Interviewer: The target is an XRE-family transcriptional regulator from Variovorax: MATLLSPTAHTMRQRFGEWLKTRREDAGVTQLEMSKILGHSYVSMVSQVERGRSLIPPPDLRAWAEAINVKPKEFALQYLYWCHPEASAMLTGVDPFEAEGLEPNPKGAAANPGGHSAAAKKAKKK

The starting antibody Fv is: VH: DVQLQESGPSLVKPSQTLSLTCSVTGDSITSDQWSWIRKFPGNRLEYMGYVNRSGSTNYNPSLKSRISITRDTSKNQYYLDLNSVTTEDTATYYCANYHLDYWGQGTLVTVSA VL: DIVLTQSPATLSVTPGNSVSLSCRASQSVYMDLHWYQQKSHESPRLLIKYIAFLESGIPSRFRGRGRGTRFRLSINSVETEDFGMYFCQQSEQSISTFGGGTKLEIK

Computed backbone of the complex, before any changes:
Amino acid sequence: MATLLSPTAHTMRQRFGEWLKTRREDAGVTQLEMSKILGHSYVSMVSQVERGRSLIPPPDLRAWAEAINVKPKEFALQYLYWCHPEASAMLTGVDPFEAEGLEPNPKGAAANPGGHSAAAKKAKKK
Amino acid sequence: DVQLQESGPSLVKPSQTLSLTCSVTGDSITSDQWSWIRKFPGNRLEYMGYVNRSGSTNYNPSLKSRISITRDTSKNQYYLDLNSVTTEDTATYYCANYHLDYWGQGTLVTVSA
Amino acid sequence: DIVLTQSPATLSVTPGNSVSLSCRASQSVYMDLHWYQQKSHESPRLLIKYIAFLESGIPSRFRGRGRGTRFRLSINSVETEDFGMYFCQQSEQSISTFGGGTKLEIK
Repeated sequence: MATLLSPTAHTMRQRFGEWLKTRREDAGVTQLEMSKILGHSYVSMVSQVERGRSLIPPPDLRAWAEAINVKPKEFALQYLYWCHPEASAMLTGVDPFEAEGLEPNPKGAAANPGGHSAAAKKAKKK
Repeated sequence: DVQLQESGPSLVKPSQTLSLTCSVTGDSITSDQWSWIRKFPGNRLEYMGYVNRSGSTNYNPSLKSRISITRDTSKNQYYLDLNSVTTEDTATYYCANYHLDYWGQGTLVTVSA
Repeated sequence: DIVLTQSPATLSVTPGNSVSLSCRASQSVYMDLHWYQQKSHESPRLLIKYIAFLESGIPSRFRGRGRGTRFRLSINSVETEDFGMYFCQQSEQSISTFGGGTKLEIK
């Protein structure tokens, strides 16, 4: 799930995690309680998703939504927006990368460091 | 088909506590989170707070020293208490679910000496 | 607190014409921006959730768009039943805030 270490993808997953944490706390549910509702295999998973380090397996989305009193459709919209922004853009016509001021081209881990390196060098020198 | 209905006094004197009831039908009060919202003269809406499924509450910071939201699961009702009211608390008060897709009809409460 | 500023405060329109209402947030509310209609002596009615998603039963002449801090509600070919107040609301924070509203009235 996190094999692409793109800064943009990591940022988007962190934003989903922050949203998730807020909704969980709104519902009065601790990470431990949520893990128990979702099953013992999720003890560390709730924390990892909230920190942007993991994605929720798609078959589990409804259960996560219901655990924290978020309507499944609303949960799915947030999940697509942050975690699958290209799919969200295809469905809605709103590009999450543009809306959030982020680079829309997440690089493969090995393939494309050049552009951001040049921009970072300019910013630091100026 | 969730329905919400506010009830309570329409006139409250300054310094008293405004107390309202929301009766919920068509769903169990423990299956959702429940809010209070008010609309002032001049059409400004203010989200006051909510009670979640565990019975815990979150309040608008502007009201936190004066507001209490509670529920009675056996009656399928939840309540608003707003302490130490002034004429600035005159508003139409609505109950609504947390997602704001179900609203009560609203009840006008006037705070006047 | 996130402040939502709606403009204009009042919008006069002849039925059949189209209008656009603005909502501006003091900081990004991401996709957590919703629109409500309130007619005289009625409760608020949810029109649109998450910027652009029409609620069931809402006519397709209503359209939401926007991103980040700038959002718009459009009504194509305003009908007489559309007159009333329109509010935006953000749910990004645990305690929501509403815009000050736009009154849509007959010209």

Where do they meet?

Designer: Mainly along helices bearing Arg23 and Asp26, and Glu74 through Trp82, plus the loop from Asn69 to Lys71. H: and L: mark the antibody's heavy and light chains, each numbered sequentially; target residues have no prefix. All structures and outcomes here are computational predictions, not experimental measurements.

Interviewer: How does a variant with H:Q33R, H:Y98R, L:S28I and L:S94D fare?

Designer: The modelled interface deteriorates sharply. At the start, H:Tyr98 and L:Ser94 hydrogen-bond to Asp26, H:Gln33 rests against Asn69, and L:Ser28 grazes Glu100. The variant cannot be placed reliably, so its contacts are unknown. Replacing those Asp26 partners, one with a like-charged aspartate, is a plausible cause.

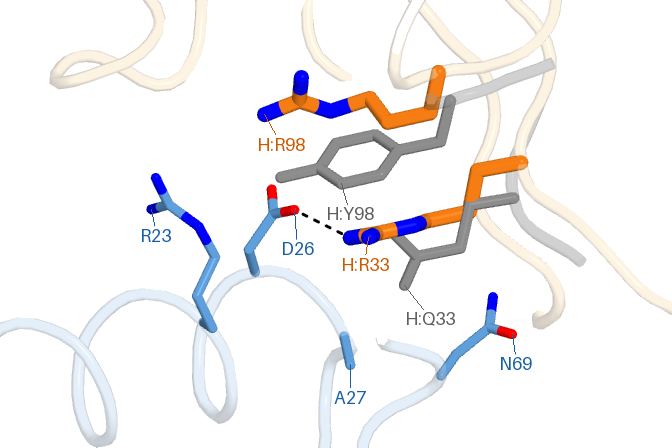
H:Q33R and H:Y98R near Arg23, Asp26, Ala27 and Asn69, with old side chains gray, new ones orange and target residues blue. Each close-up shows one of several predicted models, with close polar atoms joined by dashes; the text counts only contacts that most of the models share.

Interviewer: What about L:E92L, in CDR-L3?

Designer: It outperforms the start in silico and becomes the running best. Glutamate and leucine both hydrogen-bond to Arg23 through their backbone, so the contacts don't explain the gain. Shedding a negative charge may help near Asp26.

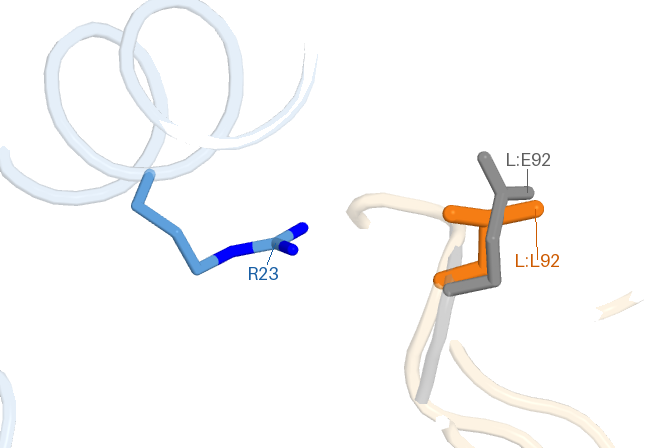
L:E92L beside Arg23.

Interviewer: And L:Y30F with L:L92G?

Designer: That pair is far inferior by the score. In CDR-L1, L:Tyr30 lies against Arg15, Trp82 and Glu100, whereas phenylalanine, lacking the hydroxyl, meets Gln78, Tyr81 and Trp82. L:Gly92 loses the bond to Arg23, perhaps because glycine loosens the loop. Either mutation could be responsible.

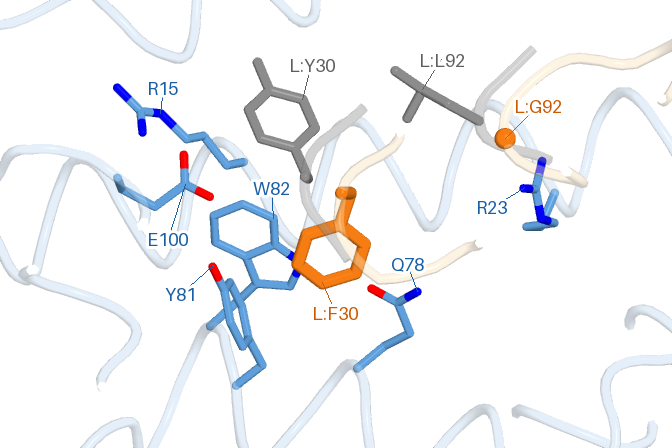
L:Y30F and L:L92G with Arg15, Arg23, Gln78, Tyr81, Trp82 and Glu100.

Interviewer: Take H:S54K, H:H99W, L:Y30G and L:M31I together.

Designer: The modelled interface improves, and all four join the running best. In CDR-H2, H:Ser54 only brushes the target, but lysine reaches Glu33 for a salt bridge and hydrogen-bonds to the Gly28 backbone. In CDR-H3, tryptophan gives up histidine's bond to the Asn69 backbone and lies against Val70 and Lys71.

L:Gly30 sheds the tyrosine's packing, while L:Ile31 keeps methionine's contact with Gln78 and Tyr81 but not Leu77. Nearby, L:Ser28 gains a hydrogen bond to Glu100 and L:Arg67 a salt bridge to Glu98. This variant alone cannot apportion the credit.

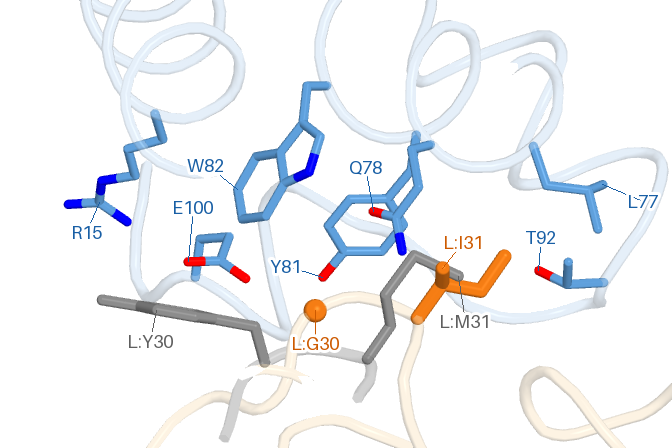
L:M31I and L:Y30G among Arg15, Leu77, Gln78, Tyr81, Trp82 and Glu100.

Interviewer: Suppose H:K54S and L:G30Y restore those two original residues?

Designer: The score is about level, so the running best stands. The Glu33 salt bridge and L:Ser28's bond to Glu100 go, while the tyrosine's packing returns, along with heavy-chain bonds to Asn69 and Glu66. This suggests that H:Trp99, L:Ile31 or both supply much of the earlier gain.

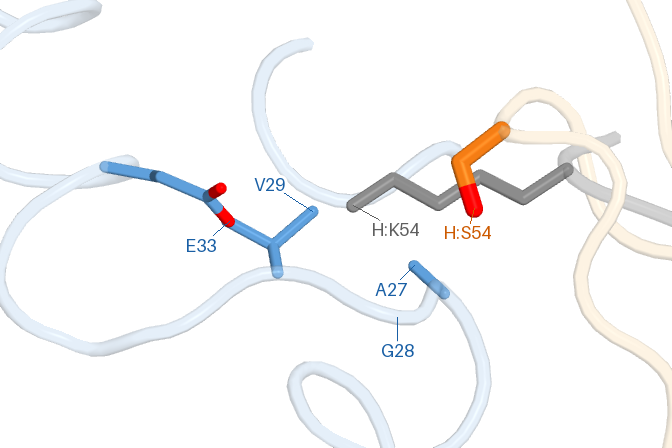
H:K54S near Ala27, Gly28, Val29 and Glu33.

Interviewer: What comes of H:K54Y with L:I31M?

Designer: It underperforms in silico. Tyrosine lies against Gly28 and Val29, without lysine's hydrogen bond or salt bridge. Methionine touches Tyr81 and Thr92 but leaves Gln78. Compact, branched isoleucine may fit this helix face better, though the tyrosine could also be the cost.

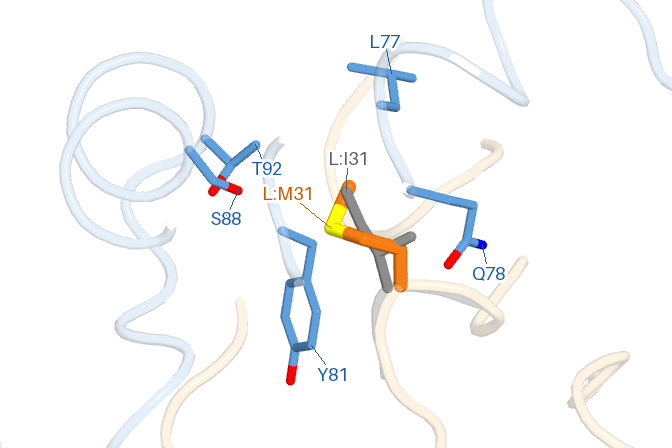
L:I31M with Leu77, Gln78, Tyr81, Ser88 and Thr92.

Interviewer: How about H:K54S, H:D101E, L:G30L and L:Y50K?

Designer: The modelled interface deteriorates greatly. H:Ser54 loses the link to Glu33, H:Glu101 fails to keep aspartate's salt bridge to Lys71, and L:Leu30 leans on Trp82. In CDR-L2, lysine turns the tyrosine's hydrogen bond to Glu74 into a salt bridge and bonds to Gln78, while L:Asp32 loses its own bond to Gln78. The new charge pair may not make up for the aromatic ring, but no mutation is isolated.

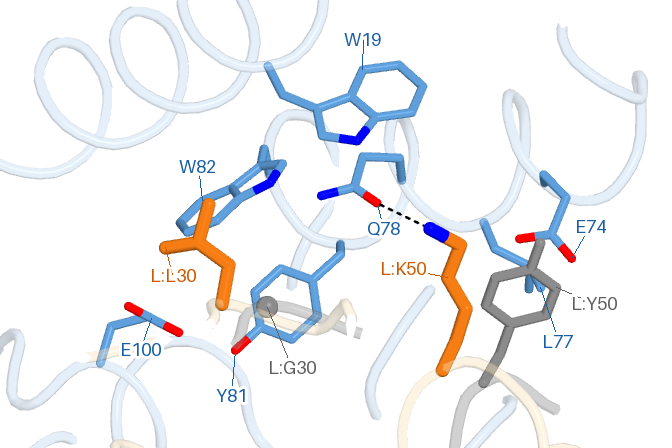
L:Y50K and L:G30L with Trp19, Glu74, Leu77, Gln78, Tyr81, Trp82 and Glu100.

Interviewer: And L:S28F by itself?

Designer: It is inferior by the score. Serine's hydrogen bond to Glu100 gives way to a ring against Glu100, Ala123 and Lys124. That bond has vanished before with no net penalty, so a bulky hydrophobic group among charged residues may be the larger problem.

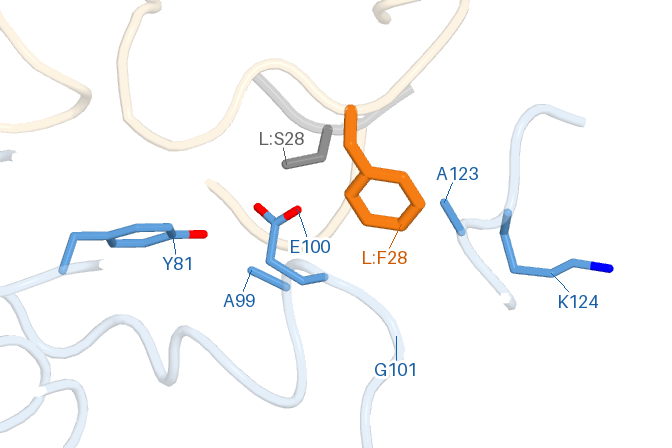
L:S28F near Tyr81, Ala99, Glu100, Ala123 and Lys124.

Interviewer: What happens with H:Q33N, H:N52L, L:A52P and L:S94P?

Designer: The variant underperforms by a wide margin in silico, with no trustworthy bound arrangement. Beforehand, H:Gln33 and L:Ala52 make only glancing contact, but H:Asn52 bonds to the Asp26 backbone and L:Ser94 bonds to Asp26 too. Leucine and proline side chains cannot hydrogen-bond, and prolines may also distort the loops.

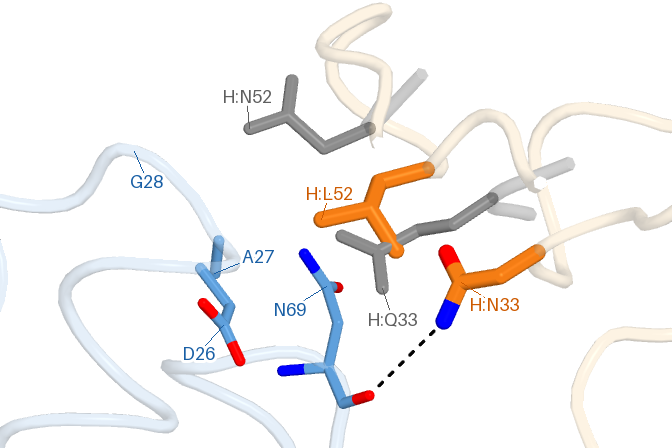
H:N52L and H:Q33N near Asp26, Ala27, Gly28 and Asn69.

Interviewer: Consider H:Y98S, L:G30V, L:Y50L and L:L92F.

Designer: The modelled interface deteriorates. H:Ser98 drops the tyrosine's bond to Asp26. L:Leu50 still contacts Glu74 and Leu77 but has no hydroxyl to offer Glu74. L:Val30 adds packing against Tyr81 and Trp82, and L:Phe92 keeps the backbone bond to Arg23. The lost tyrosine bonds are reasonable suspects.

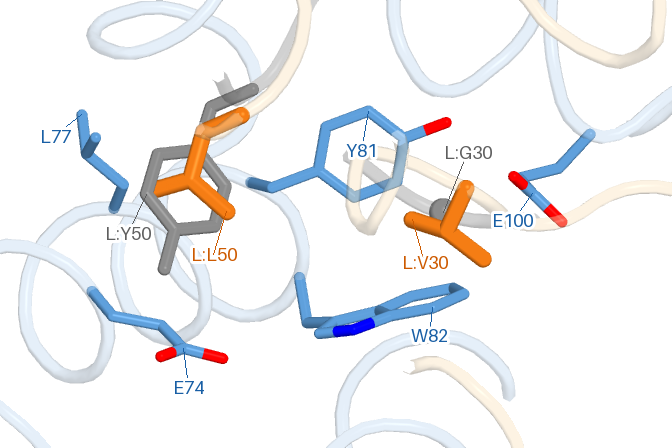
L:Y50L and L:G30V with Glu74, Leu77, Tyr81, Trp82 and Glu100.

Interviewer: What does L:S94N do alone?

Designer: By the score, it is far inferior. Serine's hydrogen bond to Asp26 disappears, and asparagine merely skims Arg23 and Asp26. Polarity is apparently not enough: the spot seems to need a short hydroxyl side chain, which also fits the aspartate and proline variants.

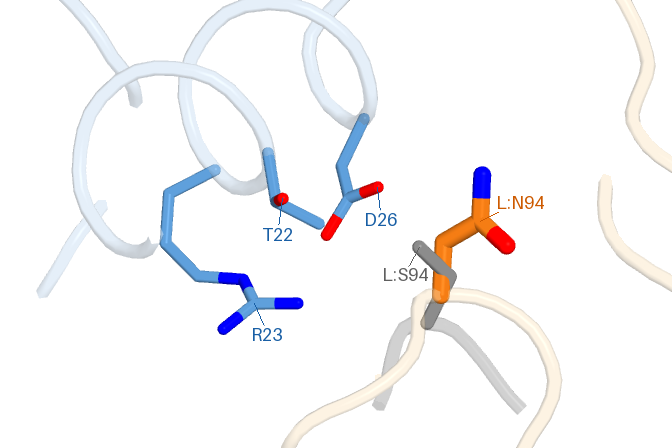
L:S94N beside Thr22, Arg23 and Asp26.

Interviewer: And H:N58K with L:F53I?

Designer: The pair roughly ties the running best in silico and isn't kept. H:Asn58 only grazes Asp26, and lysine finds no lasting partner. L:Ile53 keeps phenylalanine's contact with Leu77 but loses Leu91 and Thr92, suggesting those outer contacts matter little.

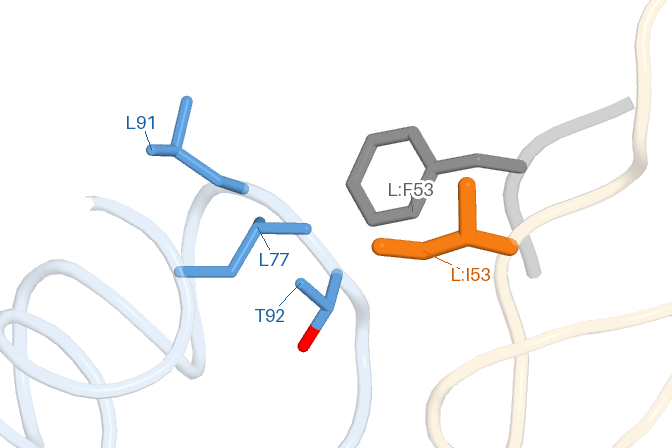
L:F53I with Leu77, Leu91 and Thr92.

Interviewer: How do H:K54N, H:S56R, H:N58K and L:L92I compare?

Designer: The modelled interface is essentially no better or worse, so none is carried forward. H:Asn54 keeps the bond to the Gly28 backbone without the Glu33 salt bridge, which again looks dispensable. H:Arg56 only brushes Gly28, where serine makes no steady contact, and H:Lys58 stays marginal at Asp26. L:Ile92 preserves the backbone bond to Arg23.

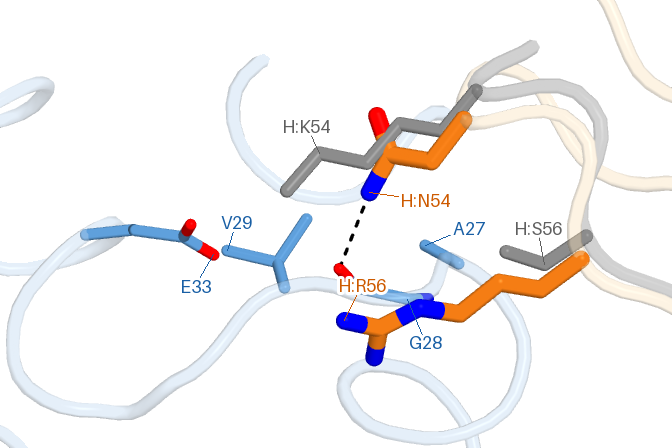
H:K54N and H:S56R near Ala27, Gly28, Val29 and Glu33.

Interviewer: What about H:D32N with H:D101E?

Designer: This variant is superior by the score and becomes the running best. Neither aspartate nor asparagine at H:32 holds a steady target contact here. H:Glu101 keeps the Lys71 salt bridge this time, though it comes close to like-charged Glu74. Elsewhere, L:Arg67 settles against Val94 and Ala99. The contacts offer no clear explanation, and neither mutation can take sole credit.

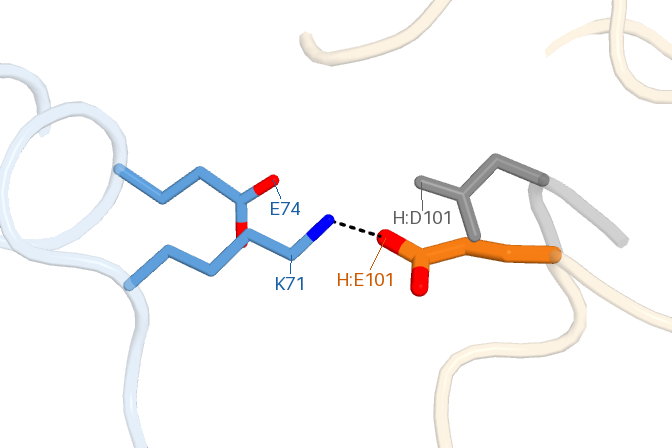
H:D101E with Lys71 and Glu74.

Interviewer: Which design is best overall?

Designer: That last one, carrying H:D32N, H:S54K, H:H99W, H:D101E, L:Y30G, L:M31I and L:E92L. It far outperforms the start in silico, with a confidently predicted interface: VH: DVQLQESGPSLVKPSQTLSLTCSVTGDSITSNQWSWIRKFPGNRLEYMGYVNRKGSTNYNPSLKSRISITRDTSKNQYYLDLNSVTTEDTATYYCANYWLEYWGQGTLVTVSA VL: DIVLTQSPATLSVTPGNSVSLSCRASQSVGIDLHWYQQKSHESPRLLIKYIAFLESGIPSRFRGRGRGTRFRLSINSVETEDFGMYFCQQSLQSISTFGGGTKLEIK

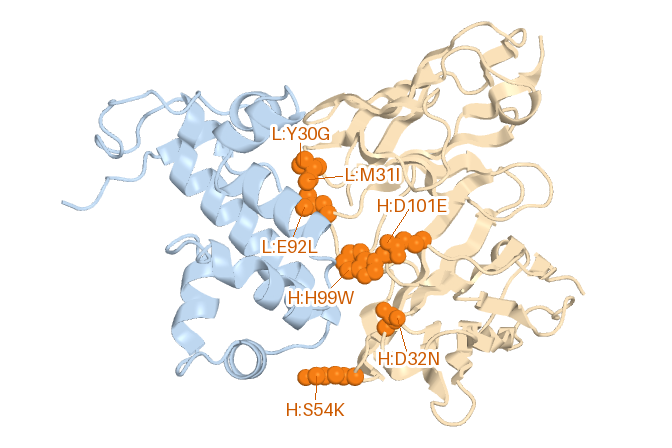
The final complex, with the target pale blue, the binder pale orange and side chains that differ from the start as orange spheres.

Interviewer: So what does this target want from a binder?

Designer: The predictions favor surrounding Asp26 with hydrogen-bonding side chains: H:Tyr50, H:Asn52, H:Tyr98 and, with the clearest evidence, L:Ser94. Beside them, leucine beats glutamate at L:92, whose backbone holds Arg23.

The favored design meets Glu74 with L:Tyr50 and L:Lys49, Gln78 with L:Asp32, and Lys71 with an acid at H:101. It sets hydrophobic H:Trp99 against Val70, and L:Ile31 against Leu77 and Tyr81. H:54, H:58 and L:53 appear more tolerant.

The predictions argue against replacing L:Ser94 or putting phenylalanine at L:28. Less directly, they discourage glycine at L:92 and removing the tyrosines that bond to Asp26 and Glu74.